# Designing a minibinder against a RelE/ParE family toxin

The target is a type II toxin-antitoxin system RelE/ParE family toxin from Gemmatimonas sp.

Target sequence: MPRPVLPTPVADADIADAFAWNEVRVRGHGSDFLAELAATFSFLEEFPGAYLKMRGETRRAVVLRFPYGVFHLVDPDSTSVTGVLHFRRDPPAWPVNTDV

Starting binder sequence: MKKERREKFVKALKVLIEAYKEYYKENGEPFSEEARESFKEILKLTGEKVDVDEDEVDPEKLSDKSLMLLINQFINALLETGDIDYSFVEEILQ

Co-folded model of the target and the binder:
Amino acid sequence: MPRPVLPTPVADADIADAFAWNEVRVRGHGSDFLAELAATFSFLEEFPGAYLKMRGETRRAVVLRFPYGVFHLVDPDSTSVTGVLHFRRDPPAWPVNTDV
Amino acid sequence: MKKERREKFVKALKVLIEAYKEYYKENGEPFSEEARESFKEILKLTGEKVDVDEDEVDPEKLSDKSLMLLINQFINALLETGDIDYSFVEEILQ
Repeated sequence: MPRPVLPTPVADADIADAFAWNEVRVRGHGSDFLAELAATFSFLEEFPGAYLKMRGETRRAVVLRFPYGVFHLVDPDSTSVTGVLHFRRDPPAWPVNTDV
Repeated sequence: MKKERREKFVKALKVLIEAYKEYYKENGEPFSEEARESFKEILKLTGEKVDVDEDEVDPEKLSDKSLMLLINQFINALLETGDIDYSFVEEILQ
């Protein structure tokens, strides 16, 4: 039985923001981003535990071609996507307590 | 995957492997035990024989799935060591 990949409401908003941002920069890049993101979700569905843990149990899958991280948690019956963030835009859950 | 897209990803992984080798030469093994276990899990799932400790990875010979998964794992592991930064990742993924 396939294990679903389930975005949280926050991750859904992240995806919408990423689509809009990329589409504004170059017409068509929003659609290209969604295609790469869909490919990333397919890998998460097929290989849920393959990605390295970054903070606690949260893992990061890199969207190829677009510098975004897909932050996720692997649960027994599903994979929850908790954020979809550009590398240069730190996630709220990402440590912000650095000297820089 | 399309030939042009695969060629781009093959080039990206070659760059990541060279970054790994340069780090290793100066500082020793950059990959944590957790990262190496992740690489082993990929080998099991894809049927590829890939071991960053023993054999040189040949991106030209990887399946499309192994290629994409290993790019991800190299990026994540090398970012954790500080060997590469987000600007480097952006450039190779463009």

All structures and binding effects described here are inferred by computation, not measured.

## Trial 1

Q: What happens when the binder takes L45N in helix 2 and Y86H in helix 4?

A: The pair is computed to be unfavorable. Asn45 still meets target Phe47, and His86 target Phe87, but the hydrogen bond to target Arg60 disappears, and binder Leu93 leaves target Leu64. Either the missing tyrosine hydroxyl or a polar amide against Phe47 could be responsible.

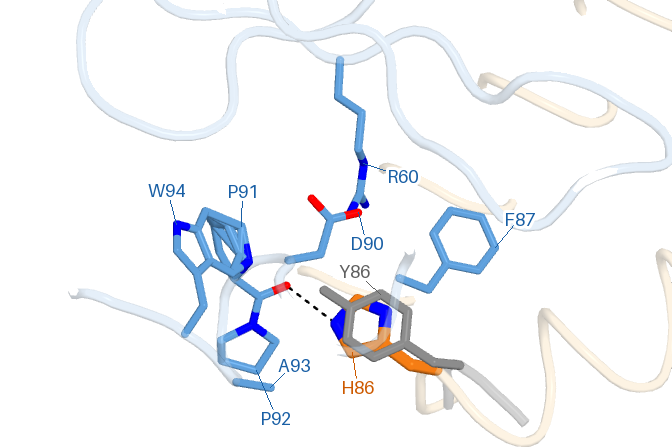
Y86H near target Arg60 and Phe87, with the old side chain gray, the new one orange and target residues blue. Throughout, dashed lines are the polar contacts of just the one model drawn; a bond that most other predictions lack is treated as absent in the text.

## Trial 2

Q: How does L69W in helix 3 fare alongside Y86Q?

A: The predicted effect is strongly negative. In the starting binder, Leu69 nestles among target Phe43, Phe47 and Tyr51, while Tyr86 engages target Arg60 and Phe87. The variant cannot be placed reliably on the target, so its contacts offer no explanation.

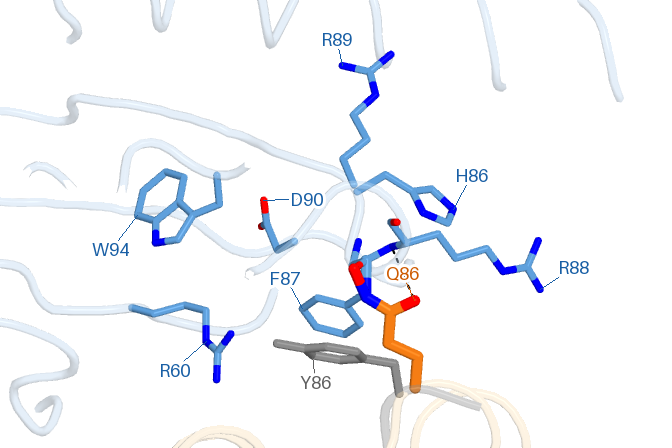
Y86Q with target Arg60, Phe87 and Asp90.

## Trial 3

Q: What does L69W do alone?

A: It is computed to be strongly unfavorable. Trp69 keeps target Phe43 and Tyr51 and hydrogen-bonds to the backbone of target Ala50, but both it and binder Lys65 lose target Phe47. Tryptophan is probably too bulky for this aromatic patch.

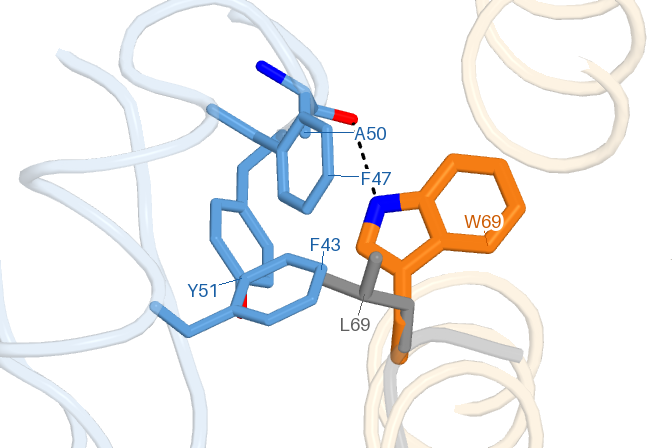
L69W among target Phe43, Phe47, Ala50 and Tyr51.

## Trial 4

Q: Does shortening an acidic side chain in helix 3 with E80D matter?

A: The predicted effect is neutral. Glu80 rests against target Met54, whereas Asp80 only grazes it, and binder Asn76 loses that methionine too. These contacts seem to contribute little.

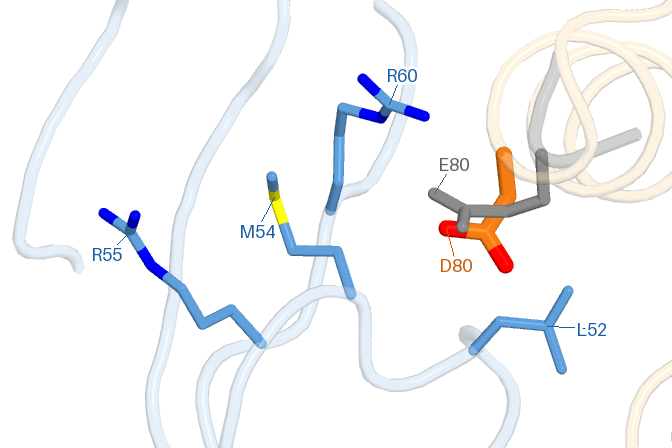
E80D near target Met54 and Arg60.

## Trial 5

Q: What about the same shortening in helix 2, E34D?

A: It is computed to make little difference. Glu34 has no consistent partner here, and Asp34 merely brushes target Leu52. Binder Asn72 gains target Ala61, while binder Asn76 loses target Met54.

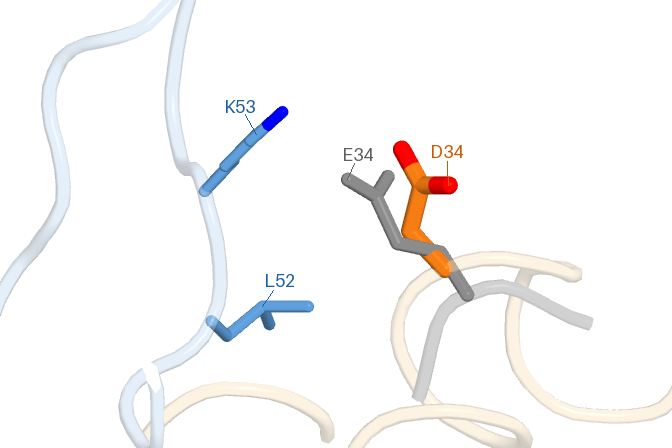
E34D beside target Leu52 and Lys53.

## Trial 6

Q: And an aromatic ring at that position, E34Y?

A: The prediction is essentially unchanged. Tyr34 lies against target Leu52, which Glu34 does not steadily reach, so an added contact need not bring a benefit. The starting binder remains the best design so far.

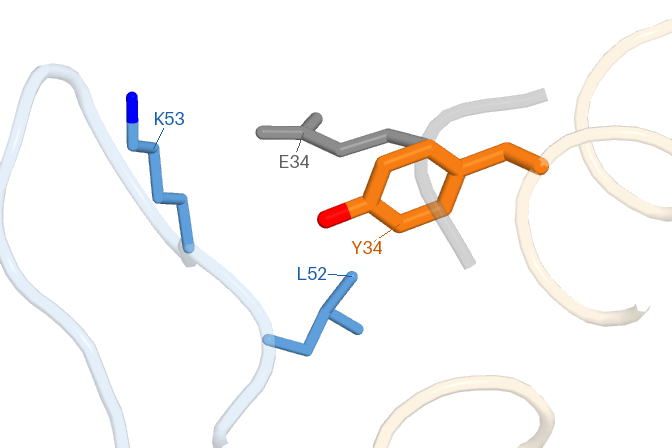
E34Y beside target Leu52 and Lys53.

## Trial 7

Q: What follows from N72H, in the middle of helix 3?

A: The predicted effect is negative. Asn72 touches target Tyr51 and Val62 and hydrogen-bonds to the Val62 backbone. His72 bonds to Tyr51 instead and also reaches target Phe43 and Leu64. The binder shifts, and its Lys65 and Leu69 lose target Phe43 and Tyr51, respectively. The small amide's backbone bond may help keep the helix aligned.

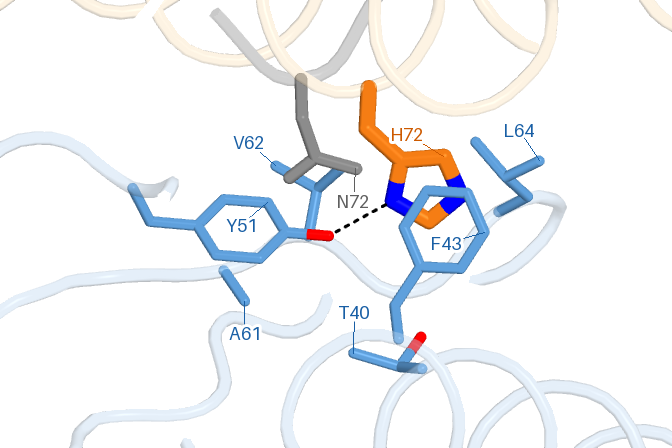
N72H among target Phe43, Tyr51, Val62 and Leu64.

## Trial 8

Q: K65I trades a charge in helix 3 for a branched hydrocarbon. With what result?

A: This substitution is computed to be unfavorable. Ile65 retains target Phe43 and Phe47 but cannot form the salt bridge to target Glu46, and binder Leu69 loses Phe47. Lysine probably suits this spot because its carbon chain covers the rings while its tip meets the acid.

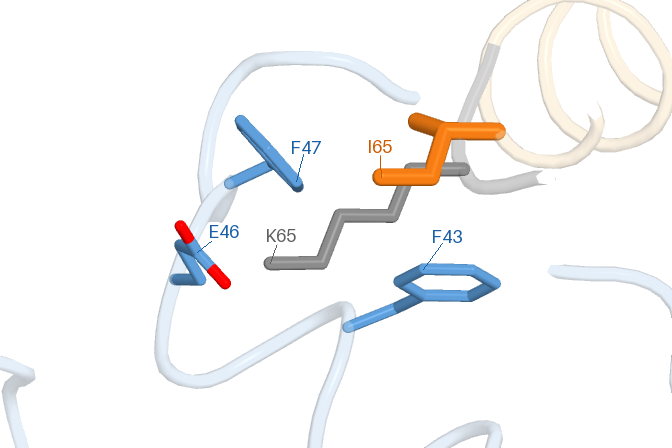
K65I with target Phe43, Glu46 and Phe47.

## Trial 9

Q: What comes of removing a hydroxyl in helix 3 with S66A?

A: The predicted effect is strongly positive, making this the best design so far. Neither Ser66 nor Ala66 keeps a contact with the target, so contacts do not explain the gain. Alanine favors helices more than serine does and may steady this one. Ala66 is carried forward.

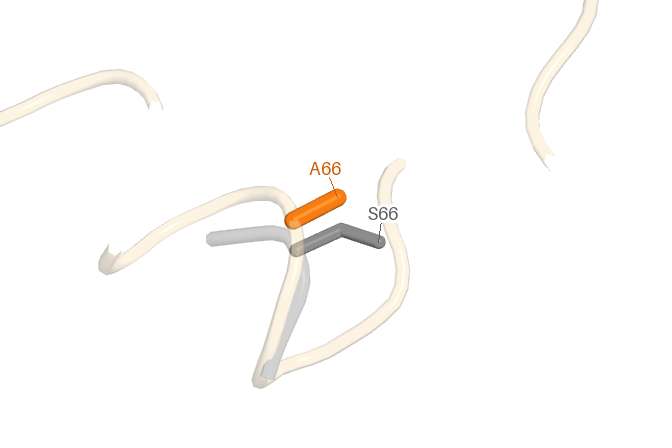
S66A, with no target residue near enough to draw.

## Trial 10

Q: How does the Ala66 design respond to I75Y in helix 3?

A: The change is computed to be unfavorable. Tyr75 keeps isoleucine's contact with target Val62 and adds target Phe87, while binder Glu80 pairs with target Arg60. However, binder Asn76 loses target Leu52 and Met54, and binder Phe9 loses target Arg65. The larger ring may disturb the surrounding fit.

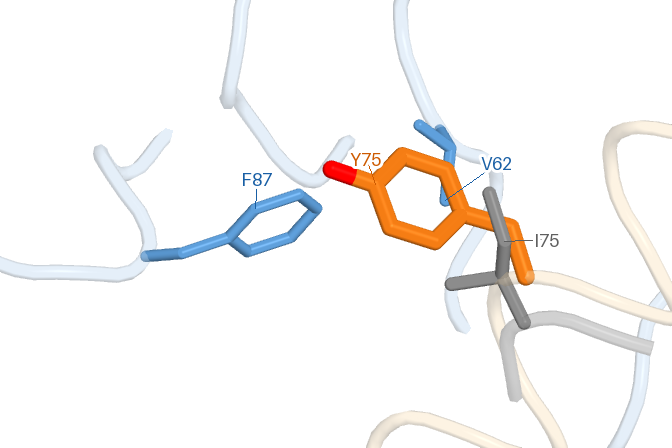
I75Y against target Val62 and Phe87.

## Trial 11

Q: What if R5E reverses a charge in helix 1 while L45F adds a ring?

A: Together they have a strongly negative predicted effect. Arg5 pairs with target Glu36 but sits near the like-charged target Arg65; Glu5 pairs with Arg65 instead. Phe45 stays on target Phe47, yet binder Lys65 loses that ring and its bridge to target Glu46. These losses may outweigh the relieved repulsion, though neither substitution is isolated.

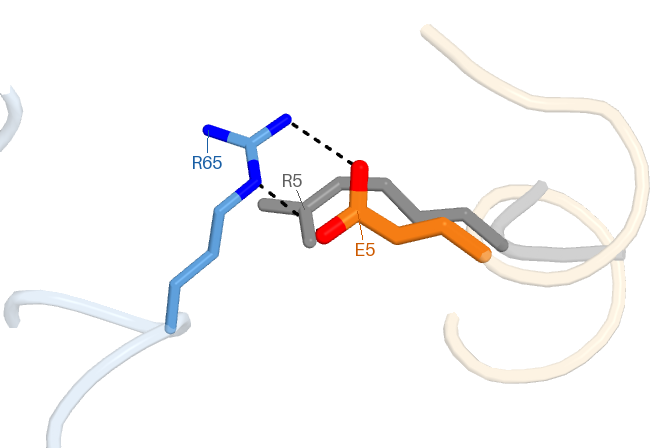
R5E near target Arg65, with the old binder overlaid on the new pose.

## Trial 12

Q: How do two phenylalanines fare, N76F in helix 3 and L93F in helix 4?

A: They are computed to be highly unfavorable. Asn76 hydrogen-bonds to both the backbone and side chain of target Arg60. Phe76 lies against target Arg60, Ala61, Val62 and Phe87 without those bonds, and binder Tyr86 loses its Arg60 bond too. Position 93 moves from target Leu64 to Arg65. The lost polar network is a plausible cause, but L93F may contribute.

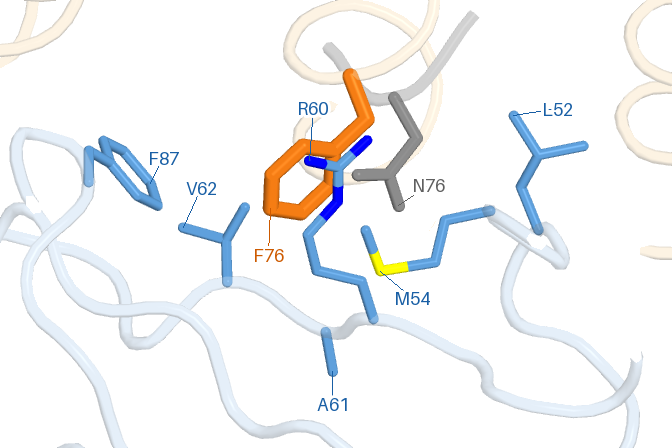
N76F among target Leu52, Met54, Arg60, Val62 and Phe87.

## Trial 13

Q: What if L93F is paired with E34V instead?

A: The predicted effect is again strongly negative. In the best design so far, Glu34 touches target Leu52 and Lys53; Val34 only skims Leu52, and binder Ser38 loses its bond to the target's Ala50 backbone. Phe93 keeps target Leu64 and adds Arg65. L93F is suspect because both pairs share it, but it is not tested alone.

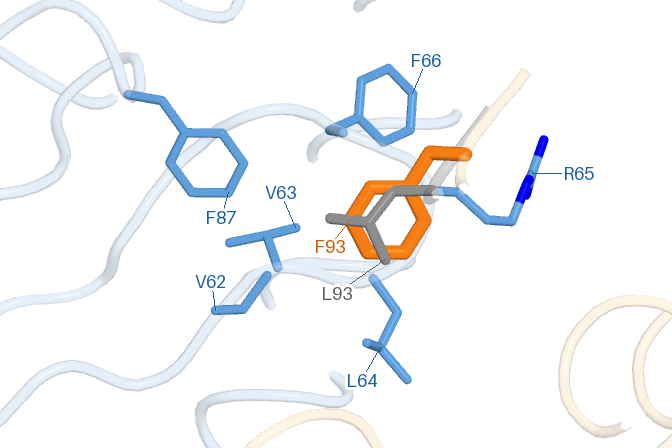
L93F near target Leu64 and Arg65.

## Trial 14

Q: What results from I75F together with E90D in helix 4?

A: This combination is computed to be strongly unfavorable. Glu90 touches target Pro67 and forms a salt bridge with target Arg88, whereas Asp90 apparently falls short of both. Phe75 retains target Val62, but binder Asn76 loses target Leu52 and Met54, as with Tyr75. Both substitutions could carry a cost.

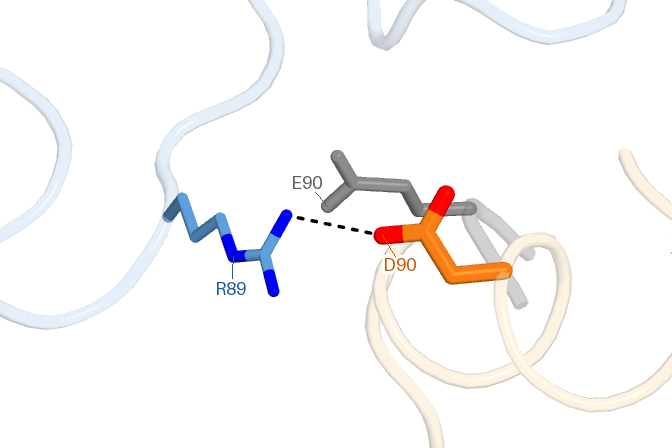
E90D near target Arg89, with the old binder overlaid on the new pose.

## Trial 15

Q: What does the smaller, more polar side chain of I71T do in helix 3?

A: Its predicted effect is negative. Ile71 has only a glancing contact with target Leu64, and Thr71 has no lasting one. Binder Tyr86 loses its bond to target Arg60, and binder Phe9 leaves target Arg65. Isoleucine may support the interface indirectly through the binder's own packing.

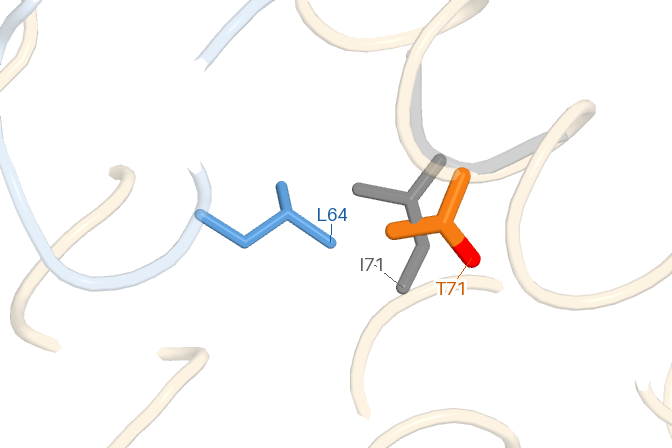
I71T near target Leu64.

## Trial 16

Q: How do F9Y in helix 1 and S87D in helix 4 work out?

A: The pair is computed to be favorable, and both join Ala66 in the best design so far. Ser87 has no regular partner, whereas Asp87 forms a salt bridge with target Arg88. Tyr9 keeps target Leu64 but releases Arg65, and binder Ser38 and Ile75 lose target Ala50 and Val62, respectively. The new charge pair is a plausible explanation, although the credit cannot be divided.

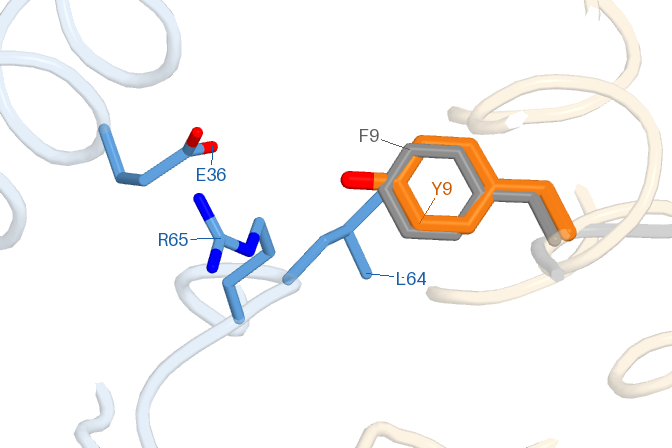
F9Y with target Glu36, Leu64 and Arg65.

## Trial 17

Q: What happens when this design takes E34D and the loop substitution V50K?

A: The predicted effect is negative. Glu34 rests against target Leu52, which Asp34 scarcely reaches, although binder Ser38 regains its bond to the target's Ala50 backbone. Neither Val50 nor Lys50 in the binder steadily engages the target.

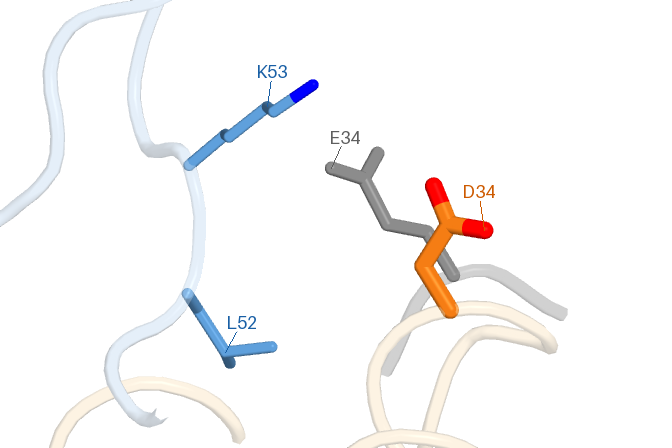
E34D next to target Leu52 and Lys53.

## Trial 18

Q: And E34D without V50K?

A: Alone, it is also computed to be unfavorable. Contact with target Leu52 fades at binder positions 34 and 76, and binder Tyr86 loses its bond to target Asp90. New bonds from binder Ser38 and Gln73 to the target backbone apparently do not compensate. E34D is neutral in the starting binder, so glutamate's reach seems to matter only in the altered context.

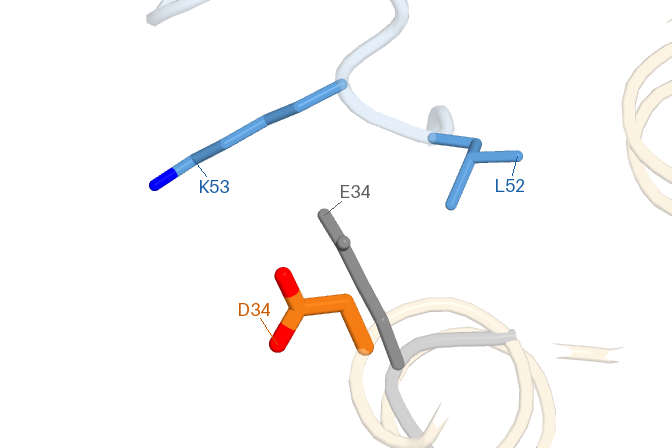
E34D alongside target Leu52 and Lys53.

## What the predictions favor

The best design overall carries F9Y, S66A and S87D, and is computed to be far more favorable than the start.

Final sequence: MKKERREKYVKALKVLIEAYKEYYKENGEPFSEEARESFKEILKLTGEKVDVDEDEVDPEKLSDKALMLLINQFINALLETGDIDYDFVEEILQ

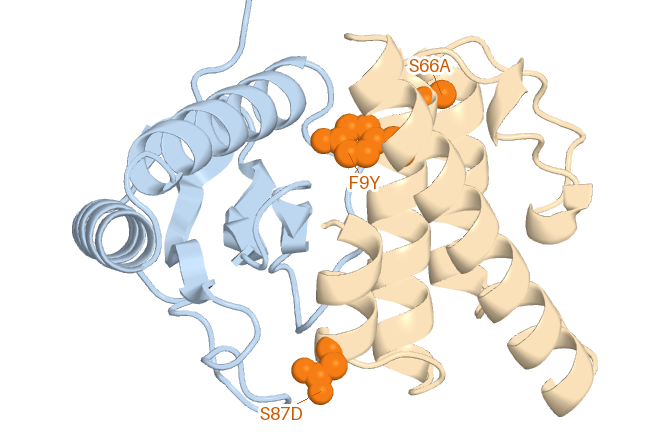
The final complex, with the target pale blue, the binder pale orange and the side chains changed from the start as orange spheres.

The predictions favor a binder whose helix 3 fits closely without extra bulk. Its Lys65, Met68 and Leu69 cover the target's Phe43, Phe47 and Tyr51 patch, with lysine also pairing with target Glu46. The small amides of binder Asn72 and Asn76 bond to the target backbone at Val62 and Arg60. Alanine at binder position 66 gives the clearest predicted gain despite making no steady contact.

On helix 4, the favored arrangement has Tyr86 bonding to target Arg60 and Asp90, the acids Asp87 and Glu90 meeting target Arg88, and Leu93 against target Leu64. Elsewhere, the binder keeps Arg5 for target Glu36, Tyr9 for Leu64, Glu34 for Leu52 and Leu45 for Phe47. Apart from Glu34, these positions are tested only in pairs, so their individual roles are less certain.

The predictions argue against rings at binder positions 69, 72 and 75, threonine at 71, removing the charge at 65, and shortening Glu34 in the final design. Added contacts tend not to pay when they displace existing hydrogen bonds or salt bridges.